The target is the G domain of FeoB, a ferrous iron transporter from Leptospira interrogans serogroup Icterohaemorrhagiae serovar Lai. Its site consists of two helical stretches and an adjoining loop, with a mix of hydrophobic and charged side chains.

Target sequence: TFRILMAGNPNCGKSTLFNQLTGLRQKTGNYHGVTVEKAEGIFHHLDHSVKILDLPGAFSLGGSSEDKQITSRVLIGHEAGDRILFVMDASLAERSLQFLLQILELNVPVLVAVTMKDVLEKKRVQLRLDLLSNEFGILFQYVNPKNGEGIKELKDRIVSPKAF

The starting design is a helical minibinder of 74 residues: MLTHYERSDRAFREYFRGRAAGLTGGQVVSRFSARQRRLLVRNVALRAQGLISDDDGLTREQKDAAYIEVFGVD

Here is the predicted structure of the unmutated complex.
């Protein structure tokens, strides 16, 4: 088994994706000394048991807000064997990529799930994930948490040694 | 004087050189200032959107106009 840390900007579809992966199983409680609620879940896939921690949304590491401090603490203090599922809103790529660069410095395996493709398509803009994957040396993949598109492939990749 | 686009291109080229030398993306960007990271991100975003490439045939002014259209001048 291993743990996935879900990170991303606020409102990027991260919580919806979390629910799609885990079936809305949450462990009630707060991080110590603060009012921020923990969101945890487990799913089983292809003989793997995957624990997922849905971190508070953030724009950067090291912010001053309670949420940003928690996300920074967990990411910087990651455990051996942790992997990061970074959720990126395709329509706000610049801000998402800025946060991703900080996360890449942590030397934790990263896989990127890209949401909001429909919003990007309505604006007649494309975002070529093959180019992003090539440039950053990590895998970017589209998912649609609302209709489930790409979720099975994402689960396959989450448990794959080569995806991260 | 370098255009806005050209400043971003510099950051991209420095990043690519490190990647070509075998460093991970994290290893390369650990050496970057906050400004260099922003410029890198912007250049990569232009490339991923298909607005620029090494073989696009655009002048430096045309590439700078594309940069400014997406990101402004700040």
């Amino acid at each position: 088994t291993f743990r996935i840390l879900m990170a991303g900007n606020p409102n990027c579809g991260k919580s919806t994706l979390f629910n799609q992966l885990t079936g809305l199983r949450q462990k009630t409680g707060n991080y110590h000394g603060v009012t921020v609620e923990k969101a945890e879940g487990i799913f089983h896939h292809l003989d793997h048991s995957v624990k997922i921690l849905d971190l508070p949304g953030a724009f950067s590491l090291g912010g001053s807000s309670e949420d940003k401090q928690i996300t920074s603490r967990v990411l910087i203090g990651h455990e051996a064997g942790d992997r990061i599922l970074f959720v990126m809103d395709a329509s706000l790529a610049e801000r998402s990529l800025q946060f991703l660069l900080q996360i890449l410095e942590l030397n934790v395996p990263v896989l990127v799930a890209v949401t909001m493709k429909d919003v990007l398509e309505k604006k007649r803009v494309q975002l070529r994930l093959d180019l992003l994957s090539n440039e950053f040396g990590i895998l970017f993949q589209y998912v649609n948490p609302k209709n489930g598109e790409g979720i099975k492939e994402l689960k396959d990749r989450i448990v794959s040694p080569k995806a991260f | 004087m370098l255009t806005h686009y050209e400043r971003s291109d510099r950051a991209f080229r420095e990043y690519f050189r490190g990647r070509a030398a075998g460093l991970t993306g994290g290893q390369v960007v650990s050496r970057f200032s906050a400004r260099q990271r922003r410029l890198l991100v912007r250049n990569v975003a232009l490339r991923a959107q298909g607005l620029i490439s090494d073989d696009d045939g655009l002048t430096r002014e045309q590439k700078d106009a594309a940069y400014i259209e997406v990101f402004g001048v700040d």

All structures and outcomes here are computed from models of the interface, not measured. Each step makes several substitutions in the parent, the best design so far. Substitutions are always in the binder, and residues numbered above 74 belong to the target.

The first step combines F12H, Y15M, R19K and R47Y. Phe12 and Tyr15 rest against the target's Glu135, and Tyr15 hydrogen-bonds to its backbone. Arg19 grazes that region, and Arg47 grazes Leu131. The prediction is that this set greatly weakens binding, so the parent stays. No reliable pose emerges, perhaps because the aromatic contacts with Glu135 help position the binder.

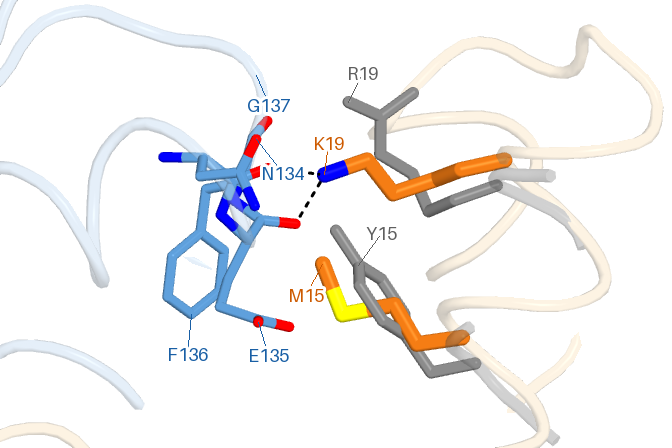
R19K and Y15M near target Asn134 to Gly137, with old side chains gray, new ones orange and target residues blue. The close-ups each come from a single predicted structure, whose polar contacts are dashed; only those that persist from model to model count as bonds in the text.

Next come S8A, F12Y and G57N. Of the old residues, only Phe12 has a steady target contact, with Glu135. These substitutions greatly improve predicted binding and give a new parent. Tyr12 keeps the packing and adds a hydrogen bond to Glu135, while Phe16 settles against Glu135 and Ser30 against Glu105. A hydroxyl suits a carboxylate partner, which is a plausible explanation, although F12Y is not tested alone.

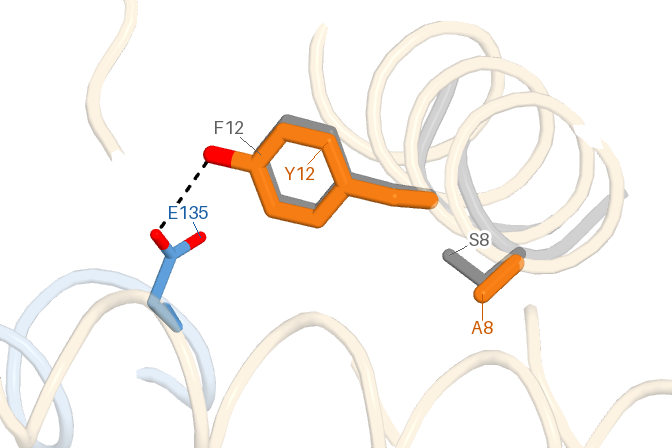
F12Y and S8A, shown with target Glu135.

E14A, S30R and I52V replace the serine lying against Glu105 and two residues without steady target contacts. This variant is expected to bind more loosely and is set aside. Arg30 hydrogen-bonds to the Glu105 backbone, Arg47 meets Leu131 and Gln49 meets Leu127, while Phe16 leaves Glu135. These contacts do not clearly explain the decline.

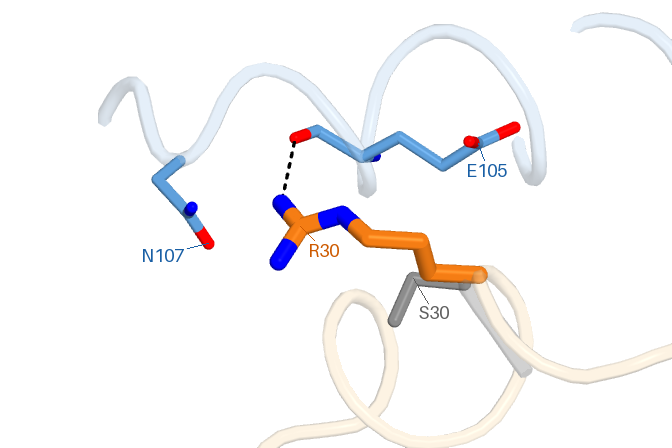
S30R beside target Glu105 and Asn107.

The following step makes Y15M, V29F, R37V and V44I. Tyr15 bonds to the Glu135 backbone, Val29 and Arg37 lie against Leu101, Arg37 forms a salt bridge with Glu105, and Val44 touches Phe136. The computed verdict on binding is much worse, and the parent is kept. The complex cannot be modelled with confidence. Lost polar bonds or crowding by larger hydrophobic groups could be responsible.

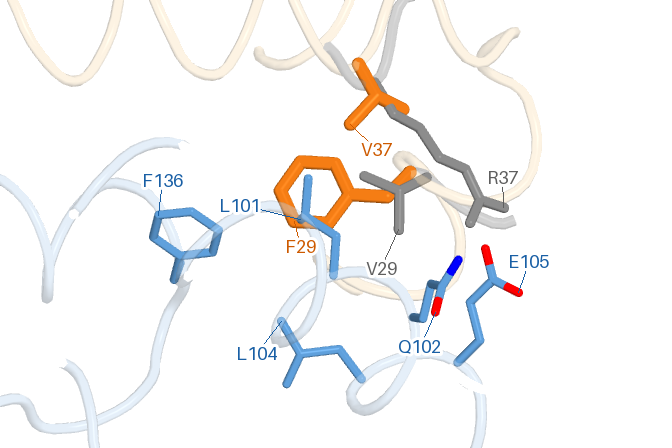
V29F and R37V among target Leu101, Leu104, Glu105 and Phe136.

Y15F, F16N and V44N alter the hydrogen bond donor to the Glu135 backbone, the ring against Glu135 and the valine against Phe136. The expectation is that they sharply weaken binding, so they are dropped. Again there is no dependable pose. Phenylalanine lacks tyrosine's hydroxyl, and polar asparagine is probably a poor partner for Phe136.

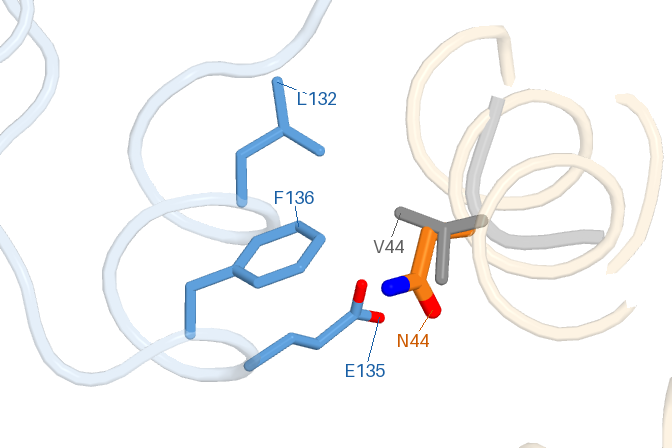
V44N near target Leu132, Glu135 and Phe136.

F16N is now paired with G26W. Phe16 leans on Glu135, whereas Gly26 only brushes Leu104 and Glu105. The pair greatly weakens modelled binding and is not kept. Asn16 almost loses Glu135, and Trp26 spreads over Leu104, Asn107, Val108 and Pro109. Arg19 gains a bond to the Asn134 backbone and Arg37 presses against Glu105, but Ser30 loses that glutamate. The bulky ring may disturb how the binder's second helix sits, despite the added contacts.

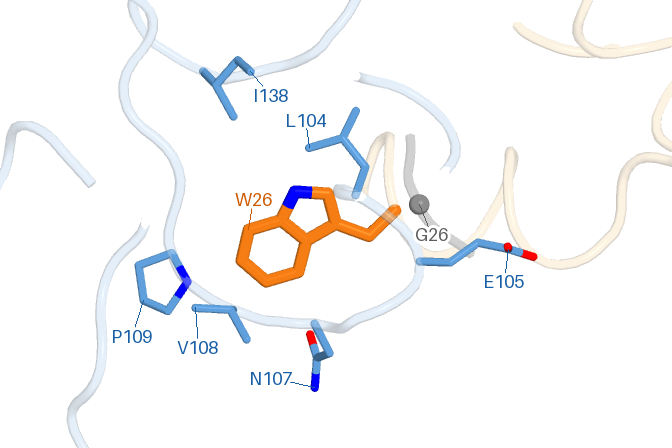
G26W with target Leu104, Glu105, Asn107, Val108 and Pro109.

G25A and S30A both lie in that helix, where Gly25 has no steady partner and Ser30 touches Glu105. This binder is predicted to hold the target more tightly and becomes the parent. Ala25 reaches Phe136 and Ala30 stays against Glu105, though Phe16 slips off Glu135. The gain may reflect a methyl group filling a small hydrophobic gap, alanine's preference for helices, or both.

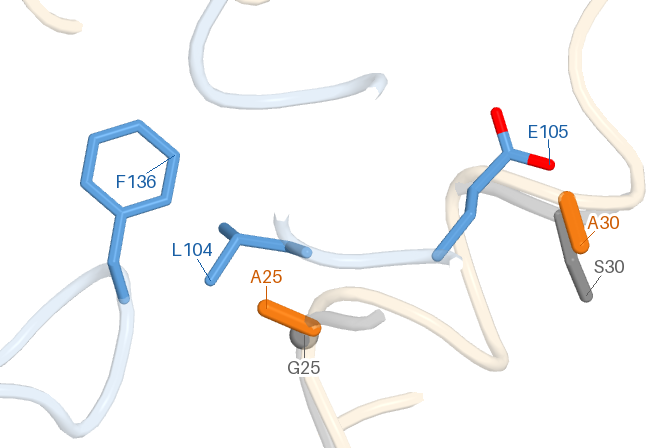
S30A and G25A with target Leu104, Glu105 and Phe136.

Among the residues changed by E6Q, V29I, Q36E and V73P, only Val29 steadily contacts the target, at Leu101. The verdict on predicted binding is worse, so the parent stands. Ile29 extends to Leu104 and Glu105 as well, but Arg19 loses a hydrogen bond that it makes to the Glu135 backbone in the parent. The larger side chain might nudge the binder, or the other substitutions might act through its fold.

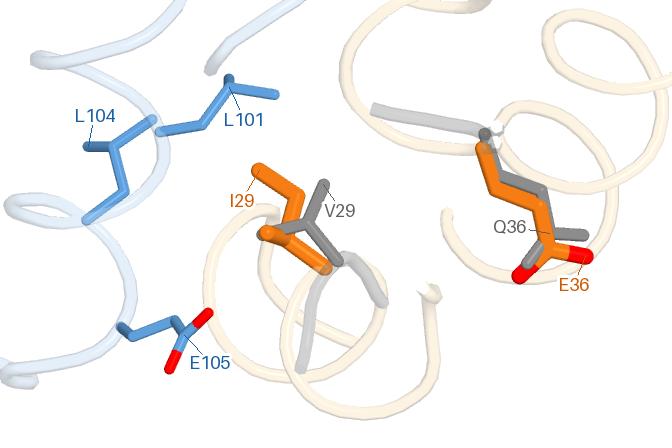
V29I and Q36E, shown with target Leu101, Leu104 and Glu105.

R38K and Q49R replace an arginine that skims Glu94 and Gln98 and a glutamine resting on Val125. The prediction is that binding stays about the same, and the parent is retained. Lys38 remains peripheral. Arg49 keeps the Val125 contact and adds a backbone hydrogen bond with Gln126, to no evident benefit.

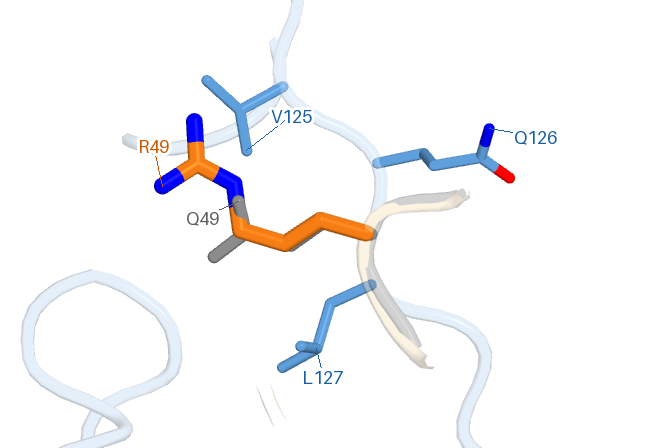
Q49R beside target Val125, Gln126 and Leu127.

L2K, H4Y and A11V change residues near the binder's amino terminus, none with a lasting target contact. They have essentially no effect on computed binding and are not carried forward. The new side chains also stay clear of the target, which probably explains the tolerance.

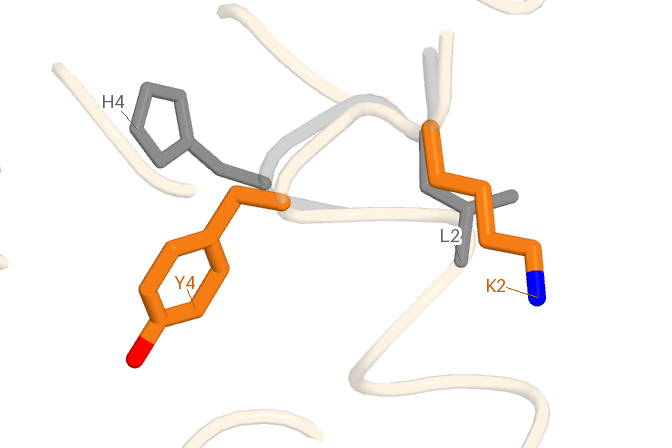
L2K and H4Y, with no target residue close enough to draw.

The next substitutions are V41Y, R47L and Q49K. Val41 nestles among Glu94, Leu97, Gln98 and Leu101, Arg47 grazes Leu131, and Gln49 touches Val125. This variant is expected to bind far more loosely and is discarded. No trustworthy pose is found. Tyrosine may be too large for the space around Val41, though the other changes could contribute.

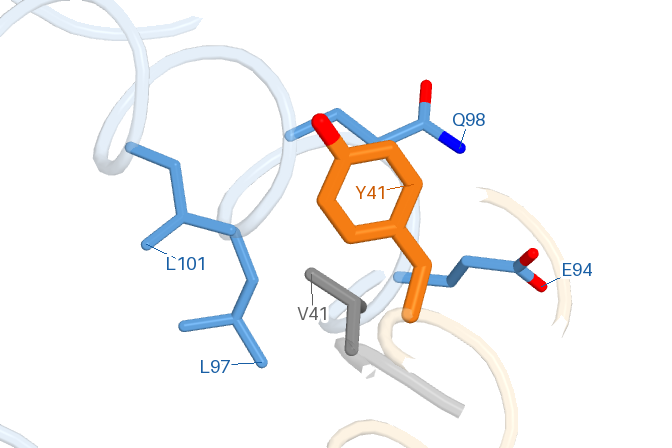
V41Y among target Glu94, Leu97, Gln98 and Leu101.

F16K, R38K, A45I and N57G follow. Arg38 skims Glu94 and Gln98, and the others have no steady target contact in this parent. The computed verdict on binding is improved, making this the new parent. Lys16 forms a salt bridge with Glu135, and Ile45 fits against Ala93, Glu94 and Leu97. Lys38 and the restored Gly57 add no contacts. Charge pairing and hydrophobic filling are both likely contributors, but their shares cannot be separated.

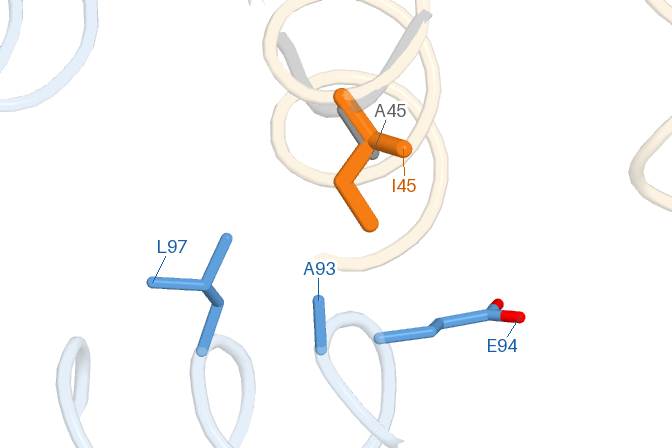
A45I facing target Ala93, Glu94 and Leu97.

G26L and I45K replace the glycine bordering Leu104 and Glu105 and the isoleucine against Ala93, Glu94 and Leu97. The expectation is much weaker binding, so the parent remains. Leu26 touches Leu104 and Asn107, while Lys45 gives up Leu97. Arg37 gains packing against Glu105 as Ala30 loses it, and Val44 loses a contact with Glu135. A charge at position 45 probably suits Leu97 poorly, and bulk at 26 may again unseat the second helix.

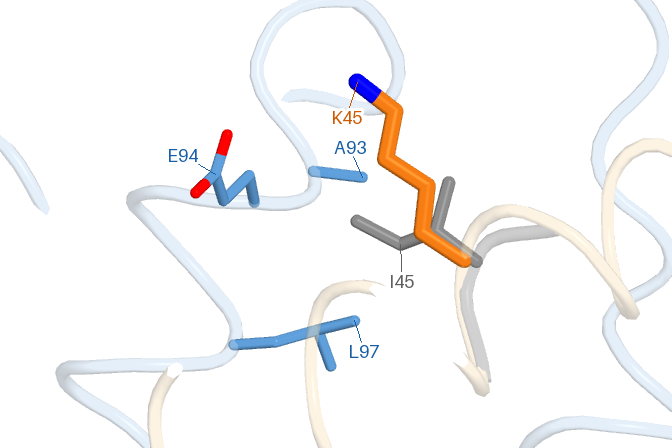
I45K with target Ala93, Glu94 and Leu97.

L2E and A30R change a leucine without a target partner and the alanine against Glu105. In the model, this variant binds much like the parent, which is kept. Arg30 preserves the packing and hydrogen-bonds to the Glu105 backbone. Arginine thus seems tolerable here, and the earlier decline with S30R may have depended on its companions or its different parent.

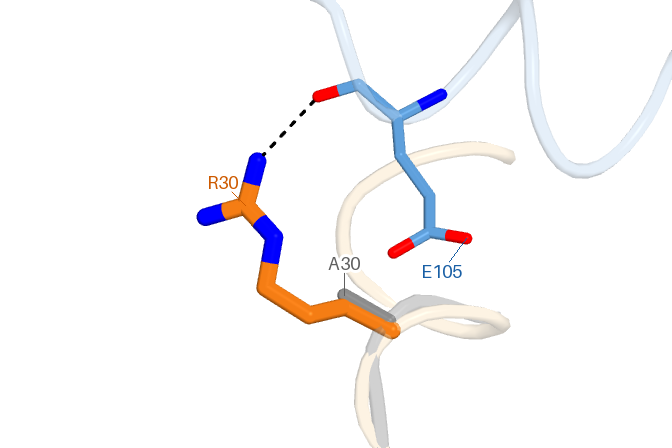
A30R beside target Glu105.

Another step makes I45Y, A48I and F71R. Ile45 covers Ala93, Glu94 and Leu97, Ala48 touches Leu132 and pairs its backbone with that of Arg128, and Phe71 lies against Glu94. The combination greatly weakens predicted binding and is dropped. Tyr45 loses Leu97, Ile48 adds Leu127 and Leu131, and Arg71 stays on Glu94. The binder's Gly50 and Ile52 gain backbone bonds with the target, but Arg42, Val44 and Gln49 lose packing against Glu94, Glu135 and Val125, respectively. The larger side chains may pry the third helix from its seat.

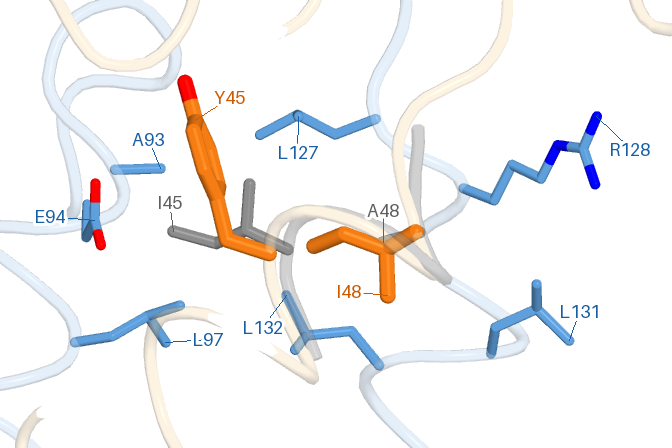
A48I and I45Y with target Ala93, Glu94, Leu97, Leu127, Arg128, Leu131 and Leu132.

R10A, A34P, Q36E and Q49P replace residues of which only Gln49 has a steady target contact, with Val125. The verdict on modelled binding is much worse, and the parent stays. The binder shifts, leaving Pro49 just grazing Leu131. Leu51 meets Leu131 and Leu132 and takes over the Arg128 backbone bond from Ala48, while Arg19 and Val44 lose their hold on Glu135. Proline cannot donate a helical hydrogen bond, so distortion of the third helix is a plausible cause.

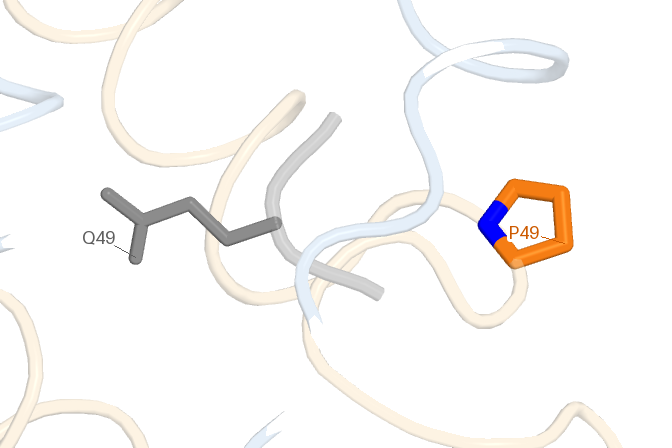
Q49P, with the old binder laid onto the new pose and no target residue near enough to draw.

The best design overall carries S8A, F12Y, F16K, G25A, S30A, R38K and A45I. Its interface is confidently modelled, and its predicted binding is far better than that of the start.

Final sequence: MLTHYERADRAYREYKRGRAAGLTAGQVVARFSARQRKLLVRNVILRAQGLISDDDGLTREQKDAAYIEVFGVD

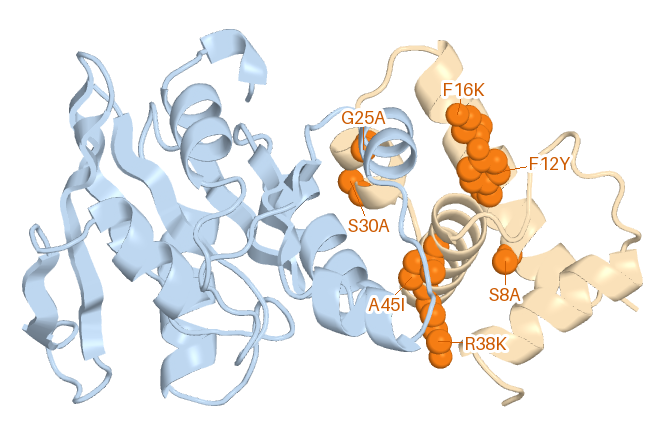
The final complex, with the target pale blue, the binder pale orange and side chains that differ from the start as orange spheres.

Against this target, the predictions favor surrounding Glu135 with hydrogen bond donors and positive charge, supplied by the binder's Tyr12, Tyr15, Lys16 and Arg19. Arg37 and Arg42 likewise pair with the target's Glu105 and Glu94. The hydrophobic surface around Leu97, Leu101, Leu132 and Phe136 is best matched by small or medium aliphatic side chains: Ala25, Val29, Val41, Val44, Ile45 and Ala48, whose backbone also bonds to Arg128. Ala30, Gln49 and Phe71 complete the interface, and positions 30 and 49 appear to accept arginine.

Because substitutions come in groups, the things to avoid are inferences. The predictions disfavor designs that lose Tyr15 or Arg37, add bulk at binder positions 26, 29, 41 or 48, put a polar residue at 44, use lysine or tyrosine at 45, or place prolines in the third helix.